The target is a bacterial protein of the nuclear transport factor 2 family, and the sequence used may be one domain of it. The site lies mainly on two neighbouring loops, bordered by helix and a short stretch of strand.

Target sequence: MAETGDLSNFRDTKAIADELGLWCRIVDTRSLERMPEVFAQDIHWDFGKGTADEGLDLVIARIRAHLVDQVLCGPTQHQLANTRIDIDGDQAESEAYFLAAHAGIGPYAGKTLLQWGNYLDSWRRTDDGWRIVKRVYRIDISDGPLEIVYGNDTGHLWQDGDNRKIDR

Starting design, an 87-residue minibinder: MLSEKLKKKLKKLLKKIGTAEDPEEFPKLFKELLKIMNKLDNESKEEAKEFLIKAYKKMVEEGDVEPDPGLEWQLERIADIAEEEKQ

A model of the two together, with the target as the first chain:
């Protein structure tokens, strides 16, 4: 029983690690229709400074707004490191450091926005596999033009409590 | 089966996009291109994407625009980026 429980936790840890990698591939390929393969429909995504999205449709819309609709962001690469995964039955907690690189296009060609941060994730086991039900997303370090992700109208970022431009 | 009128419009817009130096102008031009793409059916949208990629590569080869790998990457995804409304 203890050995069976340990093997089950190992399989669950592998599955969660694979889902975290899948998130990176989904966002980097802009295959946002695949987001339900990683995230629950009732996802709570906390972006910090009093900003959170409730529900997957709003999360997808925000990601699309930043990485697609504002059209200054070209290729991205999200990389994860220092991953910790703790299984507790049908629930799990994980932490991953991320580095997200964002290449600029057009006037920002040759420039890159680098962002280092953390995902603190809460998971639920479902019939279709593990799904993230809560993500605490925090950026610790930014280097490069914020406009690549947030667009040319970055002035309200100062007033909306987003100080990433200052932290550059 | 893109019309010659549409091809000429797309090519003219693409050259403006590829030579835009003003950060406020570039997004406006690219969004104009997306609006054109959004009005096309799926078959025409894929044909327009292939035309844009080919035209862009030729413009780079001829020195008409500077190489911009990020722009080329976006053009390869232009059909996916464009929103489509059912008729």
């Amino acid at each position: 029983m203890a050995e069976t429980g340990d093997l089950s936790n190992f399989r669950d840890t592998k599955a969660i690690a694979d889902e975290l990698g899948l998130w990176c591939r989904i966002v980097d390929t802009r295959s946002l229709e695949r987001m339900p393969e990683v995230f629950a429909q009732d996802i709570h995504w906390d972006f910090g400074k009093g900003t959170a999205d409730e529900g997957l449709d709003l999360v997808i819309a925000r990601i699309r707004a930043h990485l697609v609709d504002q059209v200054l962001c070209g290729p991205t690469q999200h990389q994860l490191a220092n991953t910790r995964i703790d299984i507790d039955g049908d629930q799990a907690e994980s932490e991953a450091y991320f580095l997200a690189a964002h290449a600029g296009i057009g006037p920002y060609a040759g420039k890159t926005l680098l962002q280092w941060g953390n995902y603190l994730d809460s998971w639920r086991r479902t019939d279709d596999g593990w799904r993230i039900v809560k993500r605490v997303y925090r950026i610790d370090i930014s280097d490069g033009p914020l406009e690549i992700v947030y667009g040319n109208d970055t002035g309200h970022l100062w007033q909306d409590g987003d100080n990433r431009k200052i932290d550059r | 089966m893109l019309s010659e009128k549409l091809k000429k419009k797309l090519k003219k817009l693409l050259k403006k996009i590829g030579t835009a130096e003003d950060p406020e102008e570039f997004p406006k031009l690219f969004k104009e291109l997306l609006k054109i793409m959004n009005k096309l059916d799926n078959e025409s949208k894929e044909e327009a994407k292939e035309f844009l990629i080919k035209a862009y590569k030729k413009m780079v080869e001829e020195g008409d625009v500077e190489p911009d790998p990020g722009l080329e990457w976006q053009l390869e995804r232009i059909a996916d980026i464009a929103e489509e409304e059912k008729q």

All structures here are predictions, and effects on binding are computed from the modelled interfaces rather than measured.

Helix 2 of the starting binder lays Pro23, Phe26, Pro27 and Phe30 across the target's Val71, Leu72 and Ile105 to Tyr108. Binder Asp68, in a loop, hydrogen bonds to the backbone of target Gly106. Helix 4 adds Trp73, Gln74 and Ile81, which between them meet the target's Arg30, Val68, Cys73 to Pro75 and Ile105. This design is the first incumbent, the best so far, on which each mutant is built and against which it is compared.

The mutant A20D/Q74D is predicted to be neutral, and the incumbent stays. Binder Gln74 hydrogen bonds to the backbone of target Cys73 and rests on Ile105, whereas Asp74 bonds to the backbone of target Lys49 and pairs with Arg138. Binder position 20 loses its light touch on target Pro107. The binder docks differently, so the tie says little about aspartate in the original pose.

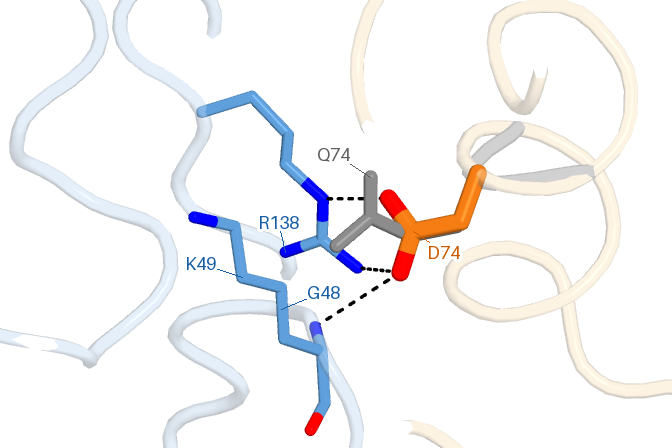
Q74D near target Gly48, Lys49 and Arg138, with the old binder laid onto the new pose; in close-ups the old side chain is gray, the new one orange and target residues blue. Only one of the repeated predictions is pictured each time, with dashes for its possible hydrogen bonds; the text follows the consensus of the predictions, so the two can differ.

For D68V/G70S/W73F, predicted affinity is lower. No reliable complex emerges, so only the old contacts offer clues. Valine cannot make binder Asp68's side-chain hydrogen bond, serine adds bulk beside target Pro75 and Ile105, and phenylalanine is smaller than the tryptophan covering target Arg30, Gly74 and Pro75. Any of these could be responsible.

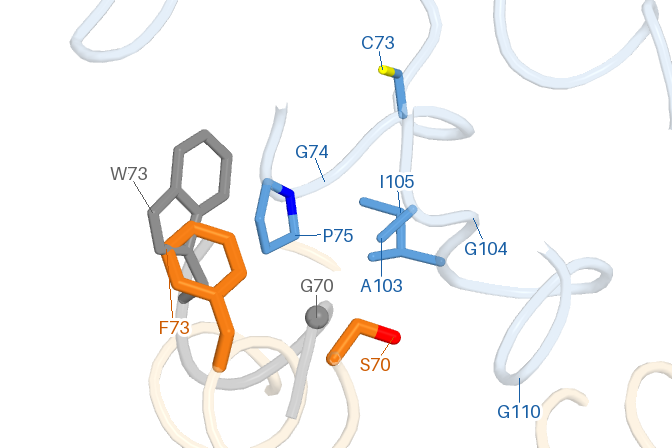
W73F and G70S with target Cys73 to Pro75, Ala103 to Ile105 and Gly110.

D68E/Q74F is predicted to be deleterious, and its placement is uncertain. Glutamate keeps binder Asp68's charge but may be too long for the bond to target Gly106. Phenylalanine has no polar group to replace binder Gln74's link to the target backbone.

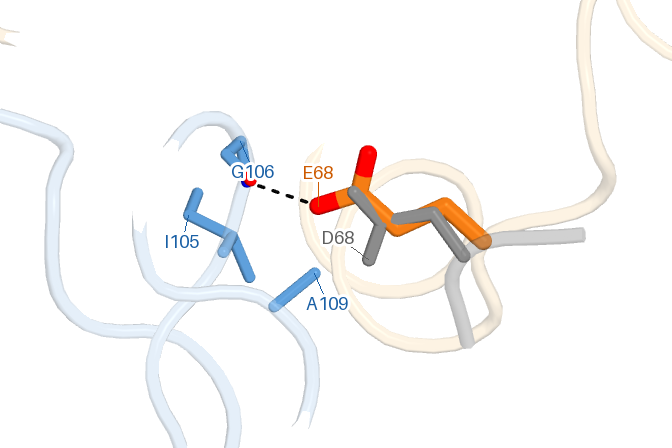
D68E beside target Ile105, Gly106 and Ala109.

With E24A/F26V/L34V, predicted affinity falls, and the model settles on no clear arrangement. All three changes shrink helix 2 side chains. Binder Glu24 and Leu34 only graze the target, so a plausible cause is losing the Phe26 ring from target Ile105, Gly106 and Pro107.

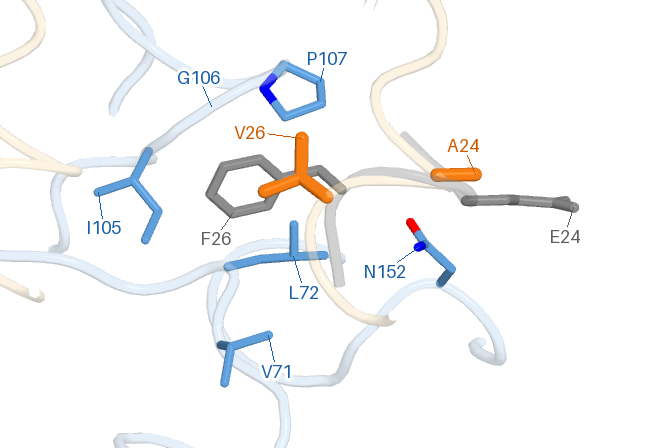
F26V and E24A laid onto the earlier design's pose, with target Val71, Leu72, Ile105 to Pro107 and Asn152.

Predicted affinity is much higher for P27T/Q74K, which becomes the incumbent. Binder Lys74 keeps the bond to the target's Cys73 backbone and the contact with Ile105, adds backbone bonds at Val68 and Gln70, and lies against Val71. Lysine plausibly suits this spot because its hydrocarbon stem covers nonpolar surface while its amine reaches carbonyls where a helix ends. Binder Thr27 retains target Val71 but leaves Leu72, which binder Pro23 now meets, and binder Glu24 takes over from Pro23 in bonding to target Asn152. The two changes' shares cannot be separated.

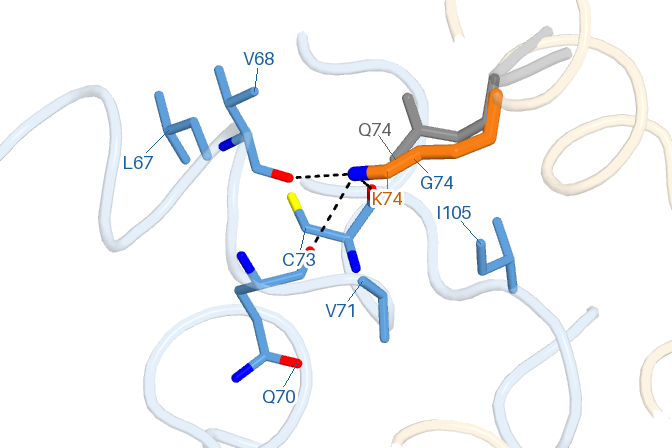
Q74K among target Leu67, Val68, Gln70, Val71, Cys73, Gly74 and Ile105.

E84H/Q87N leaves predicted affinity about the same and is not kept. Binder Glu84's salt bridge to target Arg64 gives way to histidine packing against Arg64 and Asp69, with a hydrogen bond to the latter, apparently an even trade. Neither residue at the binder's terminal position 87 holds a steady contact.

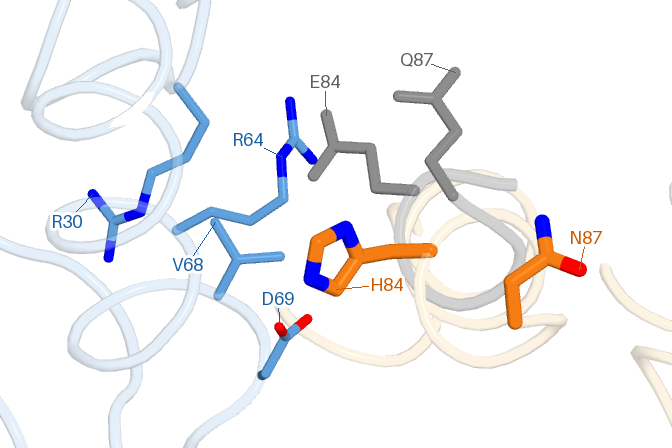
E84H and Q87N with target Arg30, Arg64, Val68 and Asp69.

F30M/D68Y is predicted to be strongly deleterious, with no trustworthy docking. A flexible methionine replaces the binder ring on target Val71, and a bulky tyrosine replaces the small acid bonded to target Gly106. Either might unseat the binder.

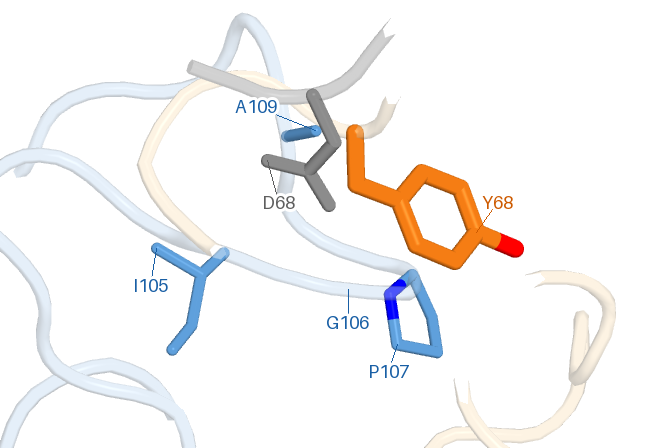
D68Y next to target Ile105, Gly106, Pro107 and Ala109.

Predicted affinity falls sharply for F26I/D68F/K74G, and the binding mode is unresolved. Binder Phe26, which in the incumbent spans target Val71, Leu72 and Ile105 to Pro107, loses its ring. The side chains through which binder Asp68 and Lys74 bond to the target backbone also go, so no single change can be blamed.

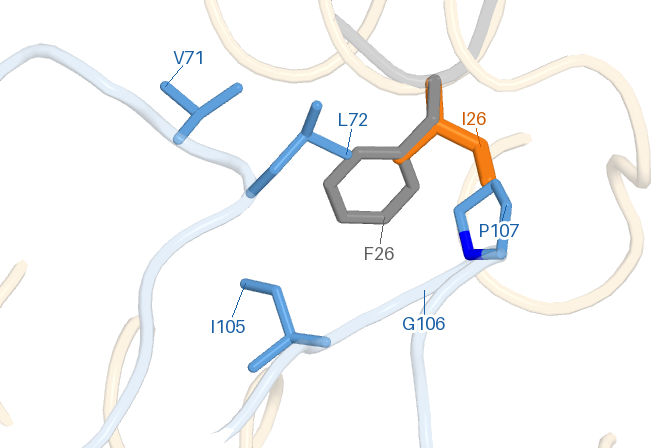
F26I laid onto the earlier design's pose, with target Val71, Leu72 and Ile105 to Pro107.

For L34Y/G70V, predicted affinity is far lower, and the model cannot place the binder with confidence. Binder Leu34 only brushes target Val71, as binder Gly70 does target Pro75 and Ile105. Both replacements are larger, so crowding at the interface or within the binder is a possible explanation.

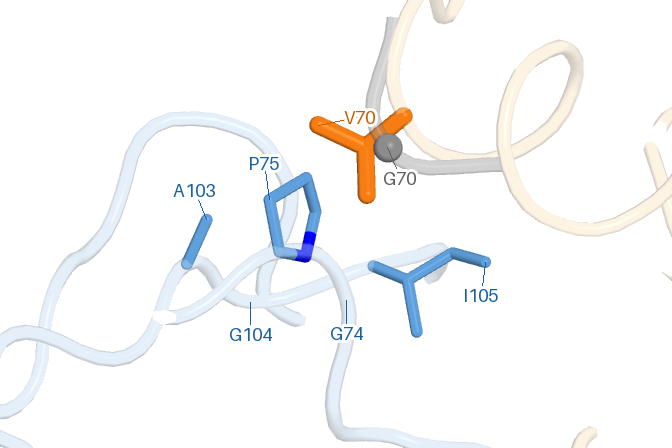
G70V near target Gly74, Pro75 and Ala103 to Ile105.

I78V/I81M/E84H is predicted to be beneficial and is carried forward. In helix 4, Met81 sits on target Val68 as isoleucine did, while position 78 still has no lasting contact. Binder His84 packs against and hydrogen bonds to target Arg64, whose salt bridge passes from binder Glu84 to Asp80. Since E84H was neutral alongside Q87N, the gain may come from the other changes or from the combination.

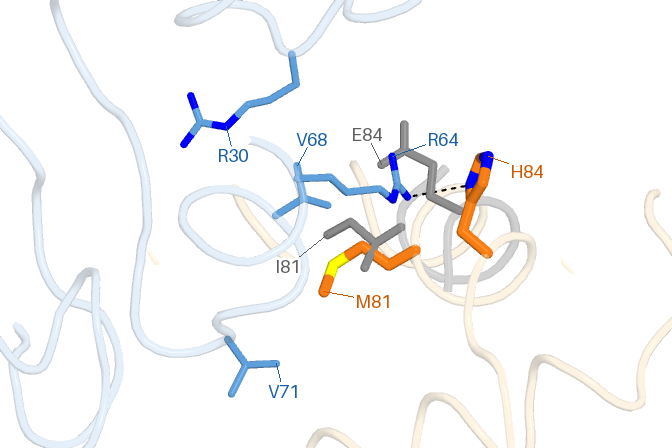
I81M and E84H with target Arg30, Arg64, Val68 and Val71.

With F30D/K74S, predicted affinity is much lower. Binder Ser74 is too short for lysine's backbone bonds and just skims target Ile105. Binder Asp30 still meets target Val71, but sets a charge against a nonpolar side chain. Binder Trp73 also loses target Arg30, and the salt bridge from binder Asp80 to target Arg64 disappears.

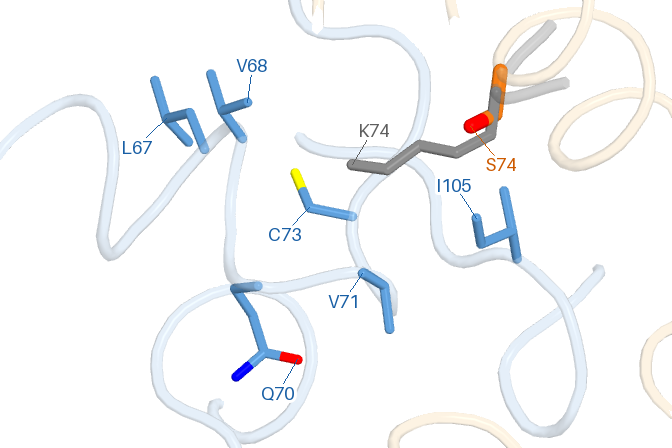
K74S with target Leu67, Val68, Gln70, Val71, Cys73 and Ile105.

Predicted affinity falls with E21R/K74D. Binder Asp74 stays on target Ile105 and forms a salt bridge with Arg30, but gives up lysine's backbone bonds, as expected of an acid that cannot donate to carbonyls. Binder position 21 grazes target Pro107 either way. In helix 2, Thr27 replaces Glu24 as the partner of target Asn152, while Pro23 loses target Leu72 and Phe26 loses target Val71. The new salt bridge does not appear to compensate.

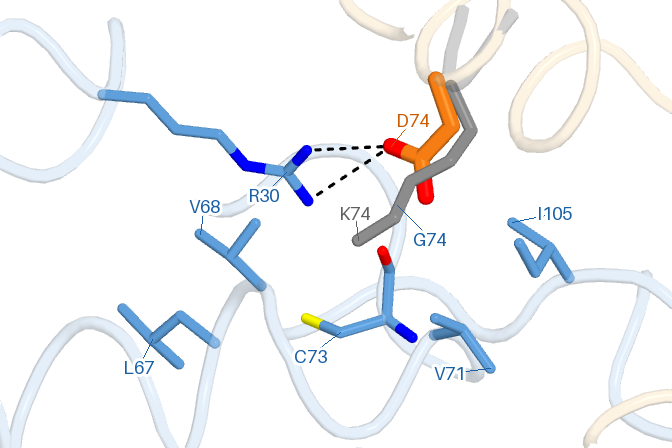
K74D with target Arg30, Leu67, Val68, Val71, Cys73, Gly74 and Ile105.

The mutant P23V/D68M/W73N is predicted to be highly deleterious. Binder Val23 keeps proline's contacts with target Leu72, Pro107 and Tyr108, which casts suspicion on the other changes. Binder Met68 touches target Gly106 without the hydrogen bond and leaves Ile105, while Asn73 retains only target Pro75 from tryptophan's footprint. Binder Arg77 now lies against target Arg30, and binder Glu24 loses its bond to target Asn152.

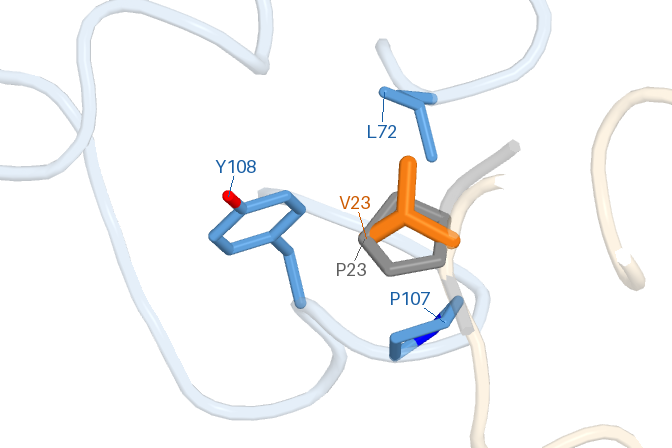
P23V against target Leu72, Pro107 and Tyr108.

Predicted affinity rises with A20S/R77Q, making it the incumbent. Binder Ser20, in a loop, touches target Pro107 as lightly as alanine did. In helix 4, Arg77 had no stable contact, whereas Gln77 brushes target Arg30 and Val68, and binder Lys74 gains a bond to the backbone of target Leu67. Removing a positive charge near Arg30 may help, though these small shifts do not establish the cause.

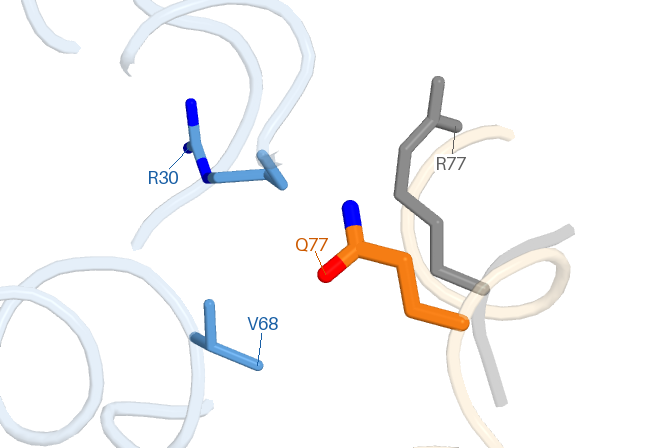
R77Q near target Arg30 and Val68.

For D22S/K74R, predicted affinity is lower. Binder Arg74 keeps the target backbone bonds at Leu67 and Cys73 and the contact with Ile105, but loses Val68, Gln70 and Val71 and brings its charge close to target Arg30. The bridge from binder Asp80 to target Arg64 is lost too, while binder position 22 still just grazes target Pro107. The broad guanidinium group seems to fit less well than lysine's compact amine.

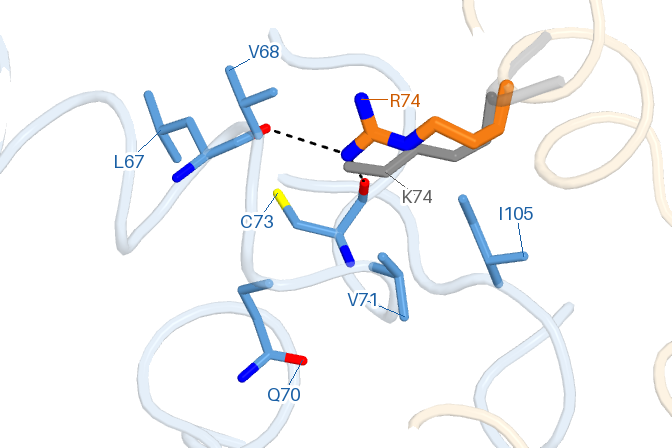
K74R among target Leu67, Val68, Gln70, Val71, Cys73 and Ile105.

The best design overall carries A20S/P27T/Q74K/R77Q/I78V/I81M/E84H. Its predicted affinity is much higher than that of the starting design, and its interface is modelled with confidence.

Final sequence: MLSEKLKKKLKKLLKKIGTSEDPEEFTKLFKELLKIMNKLDNESKEEAKEFLIKAYKKMVEEGDVEPDPGLEWKLEQVADMAEHEKQ

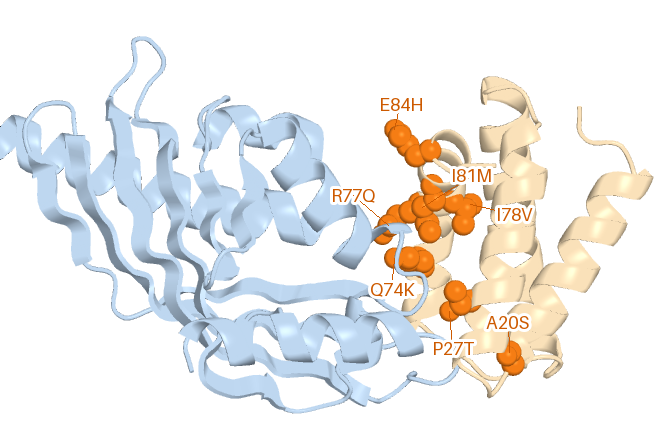
The final complex, with the target pale blue, the binder pale orange and side chains that differ from the start as orange spheres.

Every mutant combines changes, so preferences at single positions are inferences. The predictions favor a binder that covers the nonpolar faces of the two target loops and hydrogen bonds to their backbone. Lysine at binder position 74 serves the backbone from target Leu67 to Cys73, and aspartate at binder position 68 serves target Gly106. The binder's aromatic Phe26, Phe30 and Trp73 cover target Val71, Leu72, Pro75 and Ile105 to Pro107, helped by compact Pro23 and Thr27. Along helix 4, the favored set is neutral Gln77 near target Arg30, nonpolar Met81 on target Val68, and Asp80 with His84 at target Arg64.

The predictions argue against replacing binder Asp68 or Lys74, even with the same charge, and against shrinking the aromatic side chains or enlarging binder Gly70. They also suggest keeping extra positive charge away from target Arg30, and not trading the backbone hydrogen bonds for a salt bridge to it.